# An antibody Fv against ribosomal protein mL53

## The starting design

The target was mL53, a protein of the large ribosomal subunit, from Chytridiomycetes. The starting binder was an antibody Fv of 222 residues, for which no reliable position on the target could be predicted. All structures and effects on binding here came from a structure prediction model, so they are plausible estimates rather than measurements.

Target sequence: MLKYLDKIVVNFAPLSPKSRSARAFMQQLITDGNRVSNPKCNVVINMSDAVPKPFVEAFYTNKATLKLDTETLTAAEIAKDVNRLSKRLQLEEDIAQSG

Starting design: VH: QVQLVQSGAEVKKPGSSVKVSCKASGYKGTKFLIHWVRQAPGQGLEWIGYIVRKLGLLEYNQKFKDKATITADESTNTAYMELSSLRSEDTAVYYCARILVTSDYWGQGTLVTVSS VL: DIQMTQSPSTLSASVGDRVTITCSASSSVLLLHWYQQKPGKAPKLLIYTTYNLESGVPARFSGSGSGTEFTLTISSLQPDDFATYYCHQNFYPPWTFGQGTKVEVK

The two are predicted to dock like this:
């Protein structure tokens, strides 16, 4: 997940029902497997009762940014969207290496 | 330098089919990536789908899944798109392209004209 | 499906004019590109990933925006710039194009 990320930010109110998926997604991010894949990726977790809507923000090595309002997304859907550009960048790296 | 050369223009009757080819030259890799895009006369661009033969990837725009069949012949570095059950609405220029995040290469286009 | 809506559909301009074309996506997109197409030719990539100029593209072209709203600007229109311009997203399948903006001689 983290190979092509410079930074990922997860923002949520910790006790809000609206934050269920953001909280679950955060738990996936902090696994040893994800941390090892890119130790240089800056993972920022902001837990605050003042957060009105939970979100995830990803900053990619190609300077693109993705912001996901997570209230209506499952943790699996959040991970799928974050991985979508990473998979595209992996494919293009593989194509370039085949030349 | 990658070059994509498409087969020539086709005039077809309604109800028939057509197969457009797209041959890549100057391609040095084993991972062949081709997108298909159409443009009806005086209209914009529509993505049809893509194939990466080596990786087993084949995706269609749902709009075209019953109209178009995309294949590739790895031995000749040629992609194909077959259009079935042709109607006048299928009249368009059909492009093949290798589209990457930071660059692309397009074929010259193939005009398919469907007329009775 | 993500709909890409360009404004204006047609723009009449003179050489030297500043030209601005906007593209609006129905939901947030990460990969937004701009293409130029002249009659009888395949589309040509101008700008990839919002603001990065493709090799050989003149510096008078620039892109900006984020999320759902994006802009292509030509700072001083040249005779070679009369063409149709498309925005394109290839982040969420199906990949979609804007309907096009024709820039024509006034």
């Amino acid at each position: 997940m983290l190979k092509y990320l410079d930074k990922i930010v997860v923002n949520f109110a910790p006790l809000s029902p609206k934050s269920r998926s953001a909280r679950a997604f955060m738990q996936q991010l902090i696994t040893d497997g994800n941390r090892v894949s890119n130790p240089k990726c800056n993972v920022v977790i902001n837990m605050s009762d003042a957060v009105p809507k939970p979100f995830v923000e990803a900053f990619y090595t190609n300077k693109a940014t993705l912001k996901l309002d997570t209230e209506t997304l499952t943790a699996a859907e959040i991970a799928k969207d974050v991985n979508r550009l990473s998979k595209r960048l992996q494919l293009e790296e593989d194509i370039a290496q085949s030349g | 330098q990658v070059q994509l050369v498409q087969s020539g223009a086709e005039v077809k009757k309604p109800g028939s089919s057509v197969k457009v080819s797209c041959k890549a030259s100057g391609y040095k890799g084993t991972k062949f990536l081709i997108h298909w895009v159409r443009q009806a006369p005086g209209q914009g661009l529509e993505w049809i789908g893509y194939i990466v033969r080596k990786l087993g990837l084949l995706e269609y725009n749902q709009k075209f899944k019953d109209k178009a069949t995309i294949t590739a012949d790895e031995s000749t570095n040629t992609a194909y798109m077959e259009l079935s059950s042709l109607r006048s609405e299928d009249t368009a220029v059909y492009y093949c392209a290798r589209i990457l995040v930071t660059s692309d290469y397009w074929g010259q286009g193939t005009l398919v004209t469907v007329s009775s | 499906d993500i709909q890409m809506t360009q404004s204006p559909s047609t723009l009449s301009a003179s050489v030297g004019d500043r030209v601005t074309i906007t593209c609006s996506a129905s939901s947030s997109v990460l990969l937004l590109h701009w293409y130029q197409q002249k009659p009888g030719k395949a589309p040509k990539l101008l700008i990839y990933t919002t603001y990065n100029l493709e090799s050989g593209v003149p510096a008078r072209f620039s892109g900006s925006g984020s999320g759902t709203e994006f802009t292509l600007t030509i700072s001083s229109l040249q005779p070679d710039d009369f063409a149709t311009y498309y925005c394109h997203q290839n982040f969420y399948p199906p990949w979609t194009f804007g309907q096009g903006t024709k820039v024509e001689v006034k």

Binder residues carry H: for the heavy chain or L: for the light chain, and target residues have no prefix. Numbering runs sequentially along each chain. Each step was made on the working design, the best one up to that point, and compared with it.

## CDR-H1, CDR-H3 and CDR-L1

Step 1 made H:K28T in CDR-H1, which was predicted to leave binding about the same. It replaced a long, positive side chain with a short polar one, but the Fv remained unplaced, so there were no contacts to interpret. The mutation was not kept.

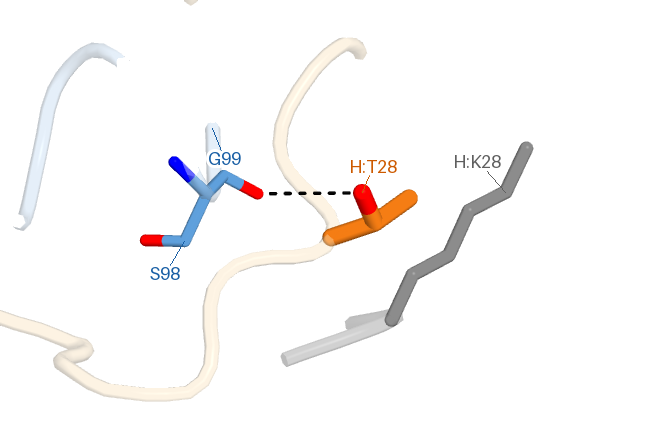
H:K28T with target S98 and G99, showing the old side chain in gray, the new one in orange and the target in blue. Only one of the repeated predictions is pictured each time, with dashes for its possible hydrogen bonds; some don't hold up in repeat predictions, and the text doesn't count them.

In step 2, H:L100R in CDR-H3 was predicted to weaken binding. Neither version docked convincingly, which left it unclear why a charged arginine did worse than a hydrophobic leucine. The leucine stayed.

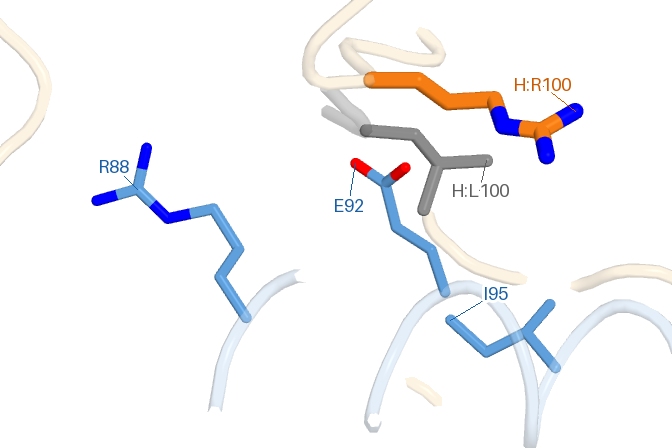
H:L100R with target R88, E92 and I95.

Step 3 tried L:L30I in CDR-L1, with essentially no change in predicted binding. Isoleucine has the size and hydrophobicity of leucine and differs mainly in where it branches. The pose was still unresolved, and the working design remained the starting one.

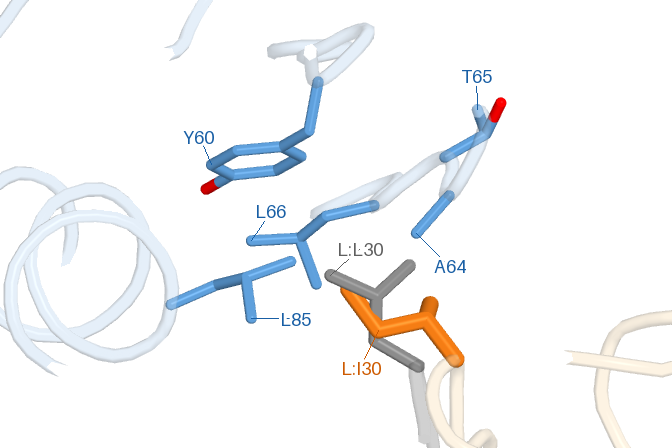
L:L30I with target Y60, A64, T65, L66 and L85.

H:T30G, the CDR-H1 mutation of step 4, was predicted to strengthen binding. The Fv now took up a defined position, with the glycine just grazing I95, A96, Q97 and S98, where a target helix runs into the C-terminal tail. Such light contact hardly explains the gain. Glycine may have let the loop bend into a fitting shape, or cleared room for the helix end. This became the working design.

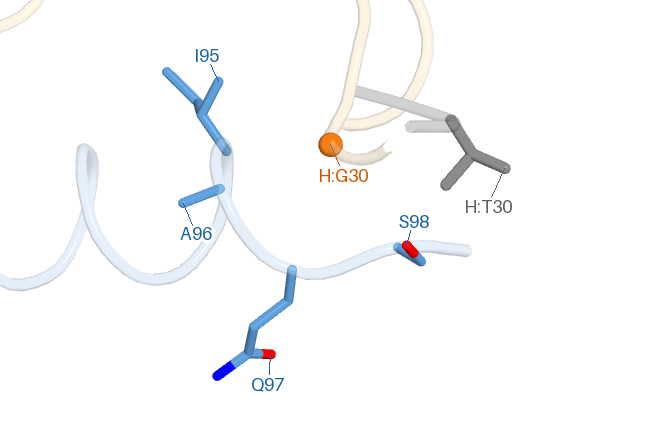
H:T30G with target I95, A96, Q97 and S98, the old binder laid onto the new pose.

## CDR-H3 and CDR-L3 along the helix

Step 5 combined H:L100R/L:L31F/L:Y92S and was predicted to weaken binding greatly. In the working design, H:L100 had rested on E92 and I95, and L:L31 on L85 and R88. L:Y92 had lain against R84 and hydrogen-bonded to D81. After the mutations, the Fv could no longer be placed with any certainty. H:L100R had already done poorly alone in step 2, but the bulkier phenylalanine and the much smaller serine could also have contributed. All three were discarded.

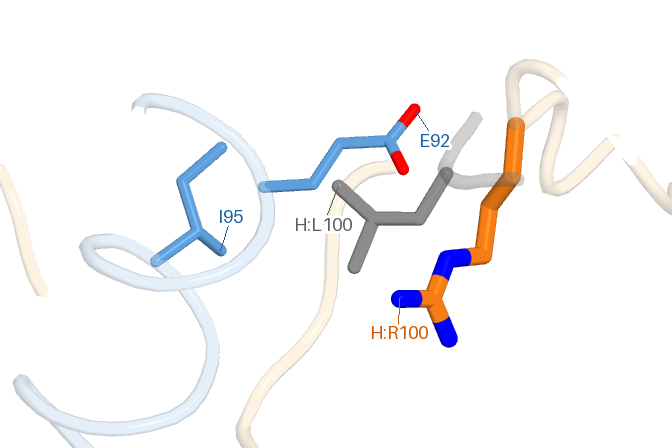
H:L100R with target E92 and I95.

Step 6 introduced L:F91L in CDR-L3, which was predicted to strengthen binding. The phenylalanine had packed against R84. The leucine packed against R88 instead, while its backbone formed a hydrogen bond to R84. Arginine has a hydrocarbon stem and a charged tip, and the smaller leucine probably let the loop make use of both kinds of surface.

Contacts also moved elsewhere. H:L55 met D94, H:V101 met R88, and L:L30 traded L85 for D81, while H:K54 left G99 and H:L57 left L91. Part of the gain may therefore have come from a resettling of the whole Fv. The mutation was carried forward.

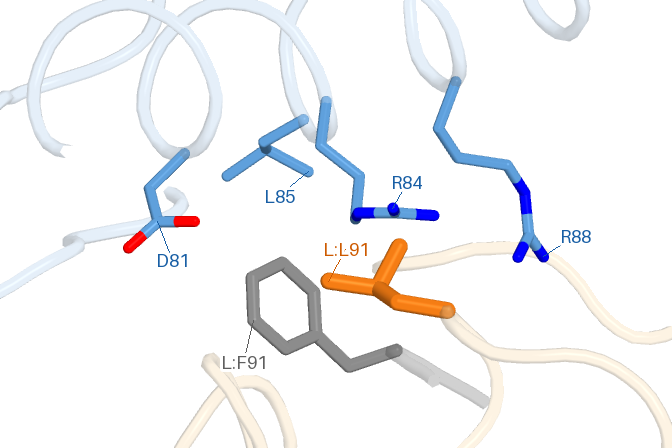
L:F91L with target D81, R84, L85 and R88.

Step 7 changed CDR-H3 with H:R98I/H:L100P/H:T102R, and predicted binding weakened sharply. H:R98 had only brushed I95, whereas H:L100 had packed on E92 and H:T102 on N62. The variant had no dependable pose. Proline restricts the backbone and lacks an amide hydrogen, so it may have distorted the loop, though its effect could not be separated from the two changes in charge. The set was dropped.

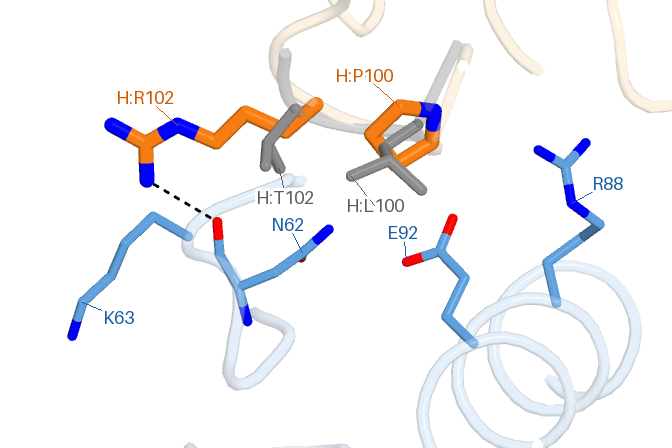
H:L100P and H:T102R with target N62, K63, R88 and E92.

## The strand edge and the ends of the helix

For step 8, H:T102Y/L:L30V/L:N52Y, the prediction was little change in binding. The tyrosine at H:102 lay on N62, as the threonine had. The one at L:52 packed on K63, where asparagine had only skimmed K63 and A64. L:L30 had spanned strand residue L66 and helix residues D81 and R84, but valine reached only L66.

H:L57 gained contact with L91, L:L31 with R88 and L:L91 with L85. Meanwhile H:L55 left D94, and L:L91 lost its backbone hydrogen bond to R84. Gains and losses may have cancelled, and the working design was unchanged.

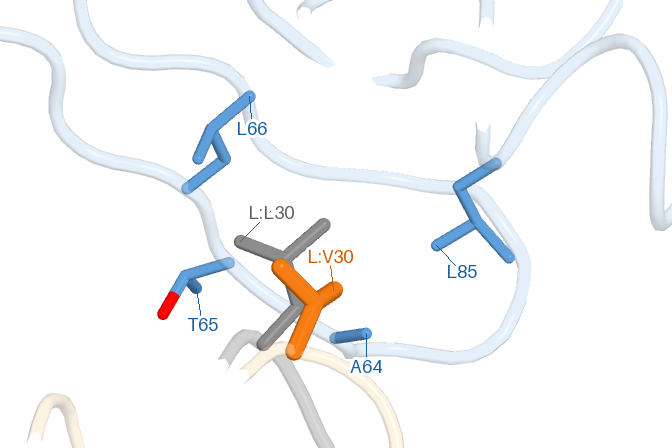
L:L30V with target A64, T65, L66 and L85, the old binder laid onto the new pose.

The single mutation H:K31V in step 9 was predicted to weaken binding severely. This CDR-H1 lysine had packed on I95, made a backbone-to-backbone hydrogen bond with it, and hydrogen-bonded through its side chain to the backbone of D94 and Q97. Valine kept only the packing. The C-terminal end of a helix exposes carbonyl oxygens, which suit a positive hydrogen-bond donor. Valine cannot provide that cap, and its branch beside the backbone may also have disturbed the main-chain bond. The lysine was retained.

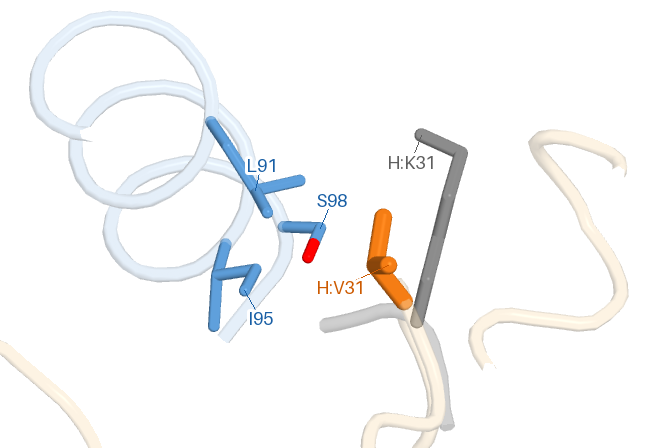
H:K31V with target L91, I95 and S98, the old binder laid onto the new pose.

Step 10 put L:L30Y into CDR-L1 and was predicted to weaken binding. Tyrosine held on to L66 but lost the leucine's contacts with D81 and R84. L:L31 picked up R88, and L:L91 picked up L85 while losing its hydrogen bond to R84. The same shifts had come without a net penalty in step 8, so they were unlikely to be the whole explanation. The ring may simply have fitted poorly between strand and helix. It was not adopted.

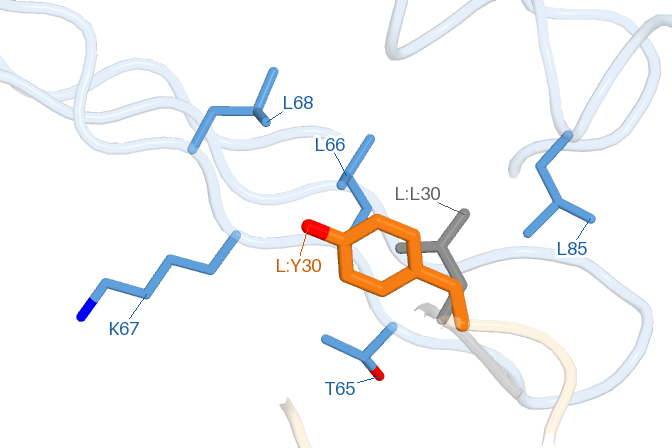
L:L30Y with target T65, L66, K67, L68 and L85, the old binder laid onto the new pose.

With L:Y92F in step 11, binding was predicted to strengthen. Both rings packed against R84, so the contacts gave no direct explanation. The tyrosine's earlier hydrogen bond to D81 was already absent from the working design. Removing a hydroxyl with no target partner may have made the ring easier to bury against the arginine. The phenylalanine joined the working design.

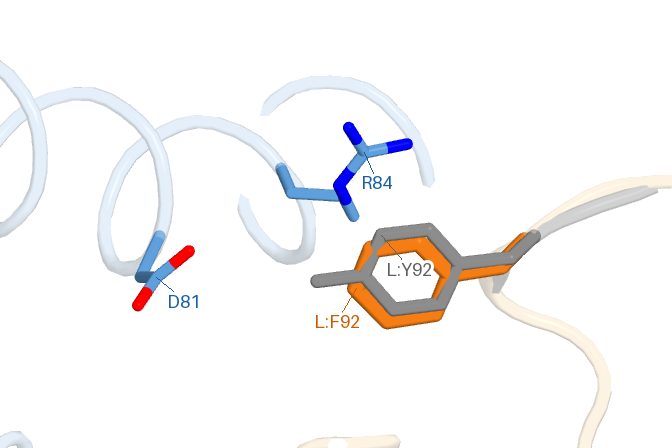
L:Y92F with target D81 and R84.

Step 12 tested L:L30W, which was predicted to weaken binding by a wide margin. The leucine by then touched D81 and R84, and tryptophan kept both and added L66. H:G30 also gained a backbone hydrogen bond to S98, and L:L31 reached R88. However, H:V101 came off R88, L:N52 lost a hydrogen bond to the K63 backbone, and L:L91 lost its bond to R84.

The large ring seems to have made its extra contact by pushing the rest of the Fv out of register. Together with the tyrosine result, this suggested a size limit at L:30, and leucine remained there.

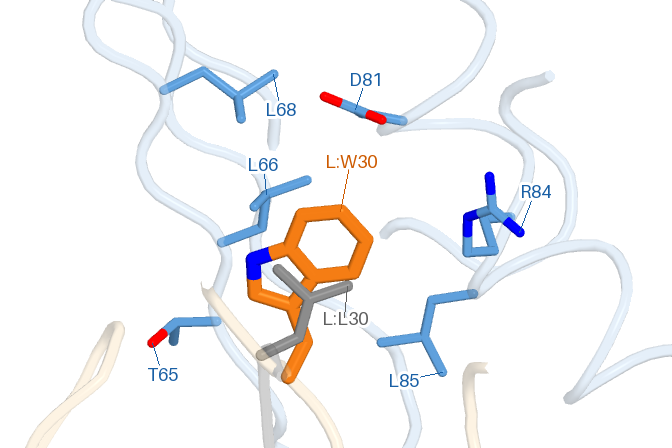
L:L30W with target T65, L66, L68, D81, R84 and L85, the old binder laid onto the new pose.

## The helix face and CDR-L2

In step 13, H:L33I/L:N52S/L:L91G was predicted to weaken binding substantially. Isoleucine at H:33 still packed on I95. The shorter serine at L:52 lost the hydrogen bond to the K63 backbone and found no lasting partner. Glycine at L:91 scarcely reached R84, giving up both the packing on R84 and R88 and the backbone hydrogen bond.

L:S28 gained a bond to the K67 backbone, and L:L30 moved from D81 to L85, evidently without compensating. The losses at L:52 and L:91 were the likeliest causes, although neither was tested alone. None of the mutations was kept.

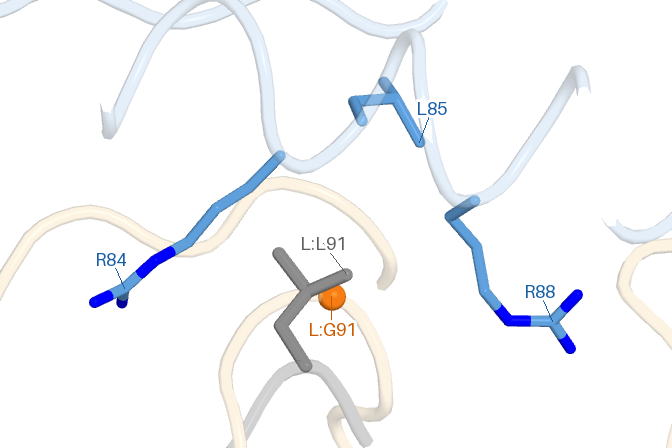
L:L91G with target R84, L85 and R88.

Step 14 brought in H:G29K/H:V101L/L:Y51N and was predicted to strengthen binding. H:G29 had made marginal contact with S98, and L:Y51 with T65, and neither replacement touched the target consistently. In CDR-H3, leucine preserved the valine's packing on R88 and E92 and its backbone hydrogen bond to E92, and it also reached L89. That added hydrophobic contact was a plausible source of the gain, but no variant isolated it. All three mutations went into the working design.

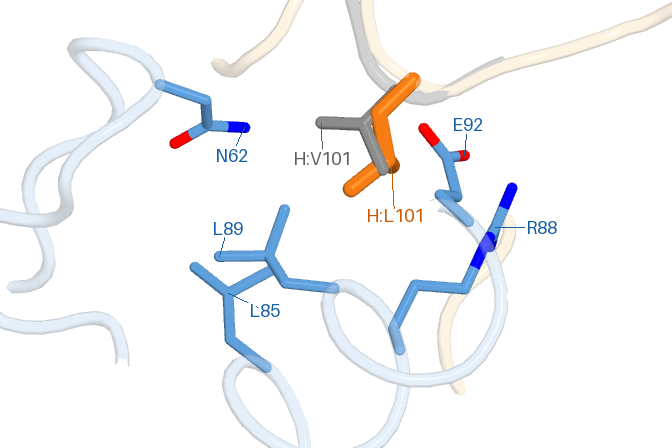
H:V101L with target N62, L85, R88, L89 and E92.

Step 15 made H:K31L/H:L33Y/L:T49L, which was predicted to weaken binding. Leucine at H:31 packed on I95 and S98 and kept the main-chain bond with I95, but could not make the lysine's bonds to D94 and Q97. H:Y33 still lay on I95, and L:L49 on A64. Elsewhere, H:L55 left D94 and L:N90 lost a hydrogen bond to R88. The outcome agreed with step 9 in pointing to the lysine cap, though the other two mutations may have shared responsibility. The set was not carried forward.

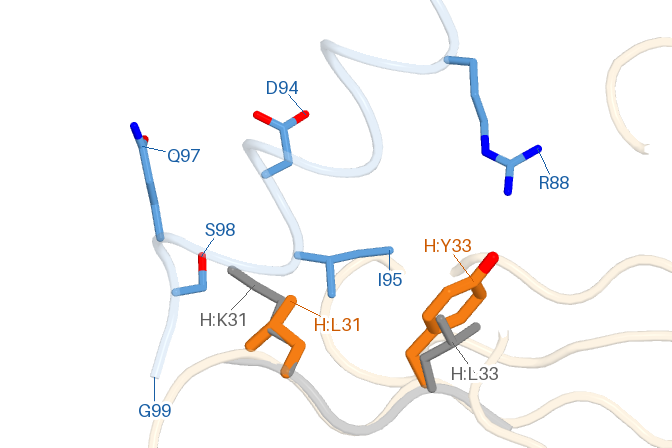
H:K31L and H:L33Y with target R88, D94, I95, Q97, S98 and G99.

## The whole interface

The best design was the one from step 14, carrying H:G29K/H:T30G/H:V101L/L:Y51N/L:F91L/L:Y92F. It was predicted to bind far more strongly than the starting design, and its interface was modelled with confidence.

Final design: VH: QVQLVQSGAEVKKPGSSVKVSCKASGYKKGKFLIHWVRQAPGQGLEWIGYIVRKLGLLEYNQKFKDKATITADESTNTAYMELSSLRSEDTAVYYCARILLTSDYWGQGTLVTVSS VL: DIQMTQSPSTLSASVGDRVTITCSASSSVLLLHWYQQKPGKAPKLLIYTTNNLESGVPARFSGSGSGTEFTLTISSLQPDDFATYYCHQNLFPPWTFGQGTKVEVK

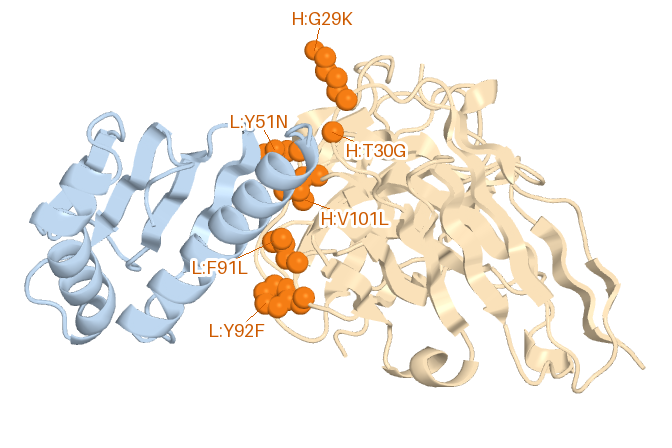
The final complex, with the target in pale blue, the binder in pale orange and the side chains that differ from the start as orange spheres.

The predictions favored a binder that follows the target helix from D81 to its C-terminal end and also covers the neighboring strand. At the helix end, they favored glycine at H:30 and a lysine at H:31 to bond with the backbone of D94 and Q97. Aliphatic H:L33 and H:V52 covered I95, with H:L55 on D94. In the middle of the helix, H:L100 lay on E92, and H:L101 on R88, L89 and E92.

Although R84 and R88 are charged, the favored partners were mostly nonpolar: L:F92 on R84, and L:L91 and L:W95 on R88. Hydrogen bonds came from L:N90 and the backbone of L:L91. Along the strand, L:L31 bridged A64, L66 and L85, L:T49 rested on A64, and L:N52 bonded to the K63 backbone. Position L:30, beside D81 and R84, suited a modest aliphatic side chain.

The predictions argued against aromatic rings at L:30, hydrophobic replacements for H:K31 and arginine at H:100. With less certainty, since these came only in combinations, they also disfavored proline at H:100, glycine at L:91 and serine at L:52 or L:92.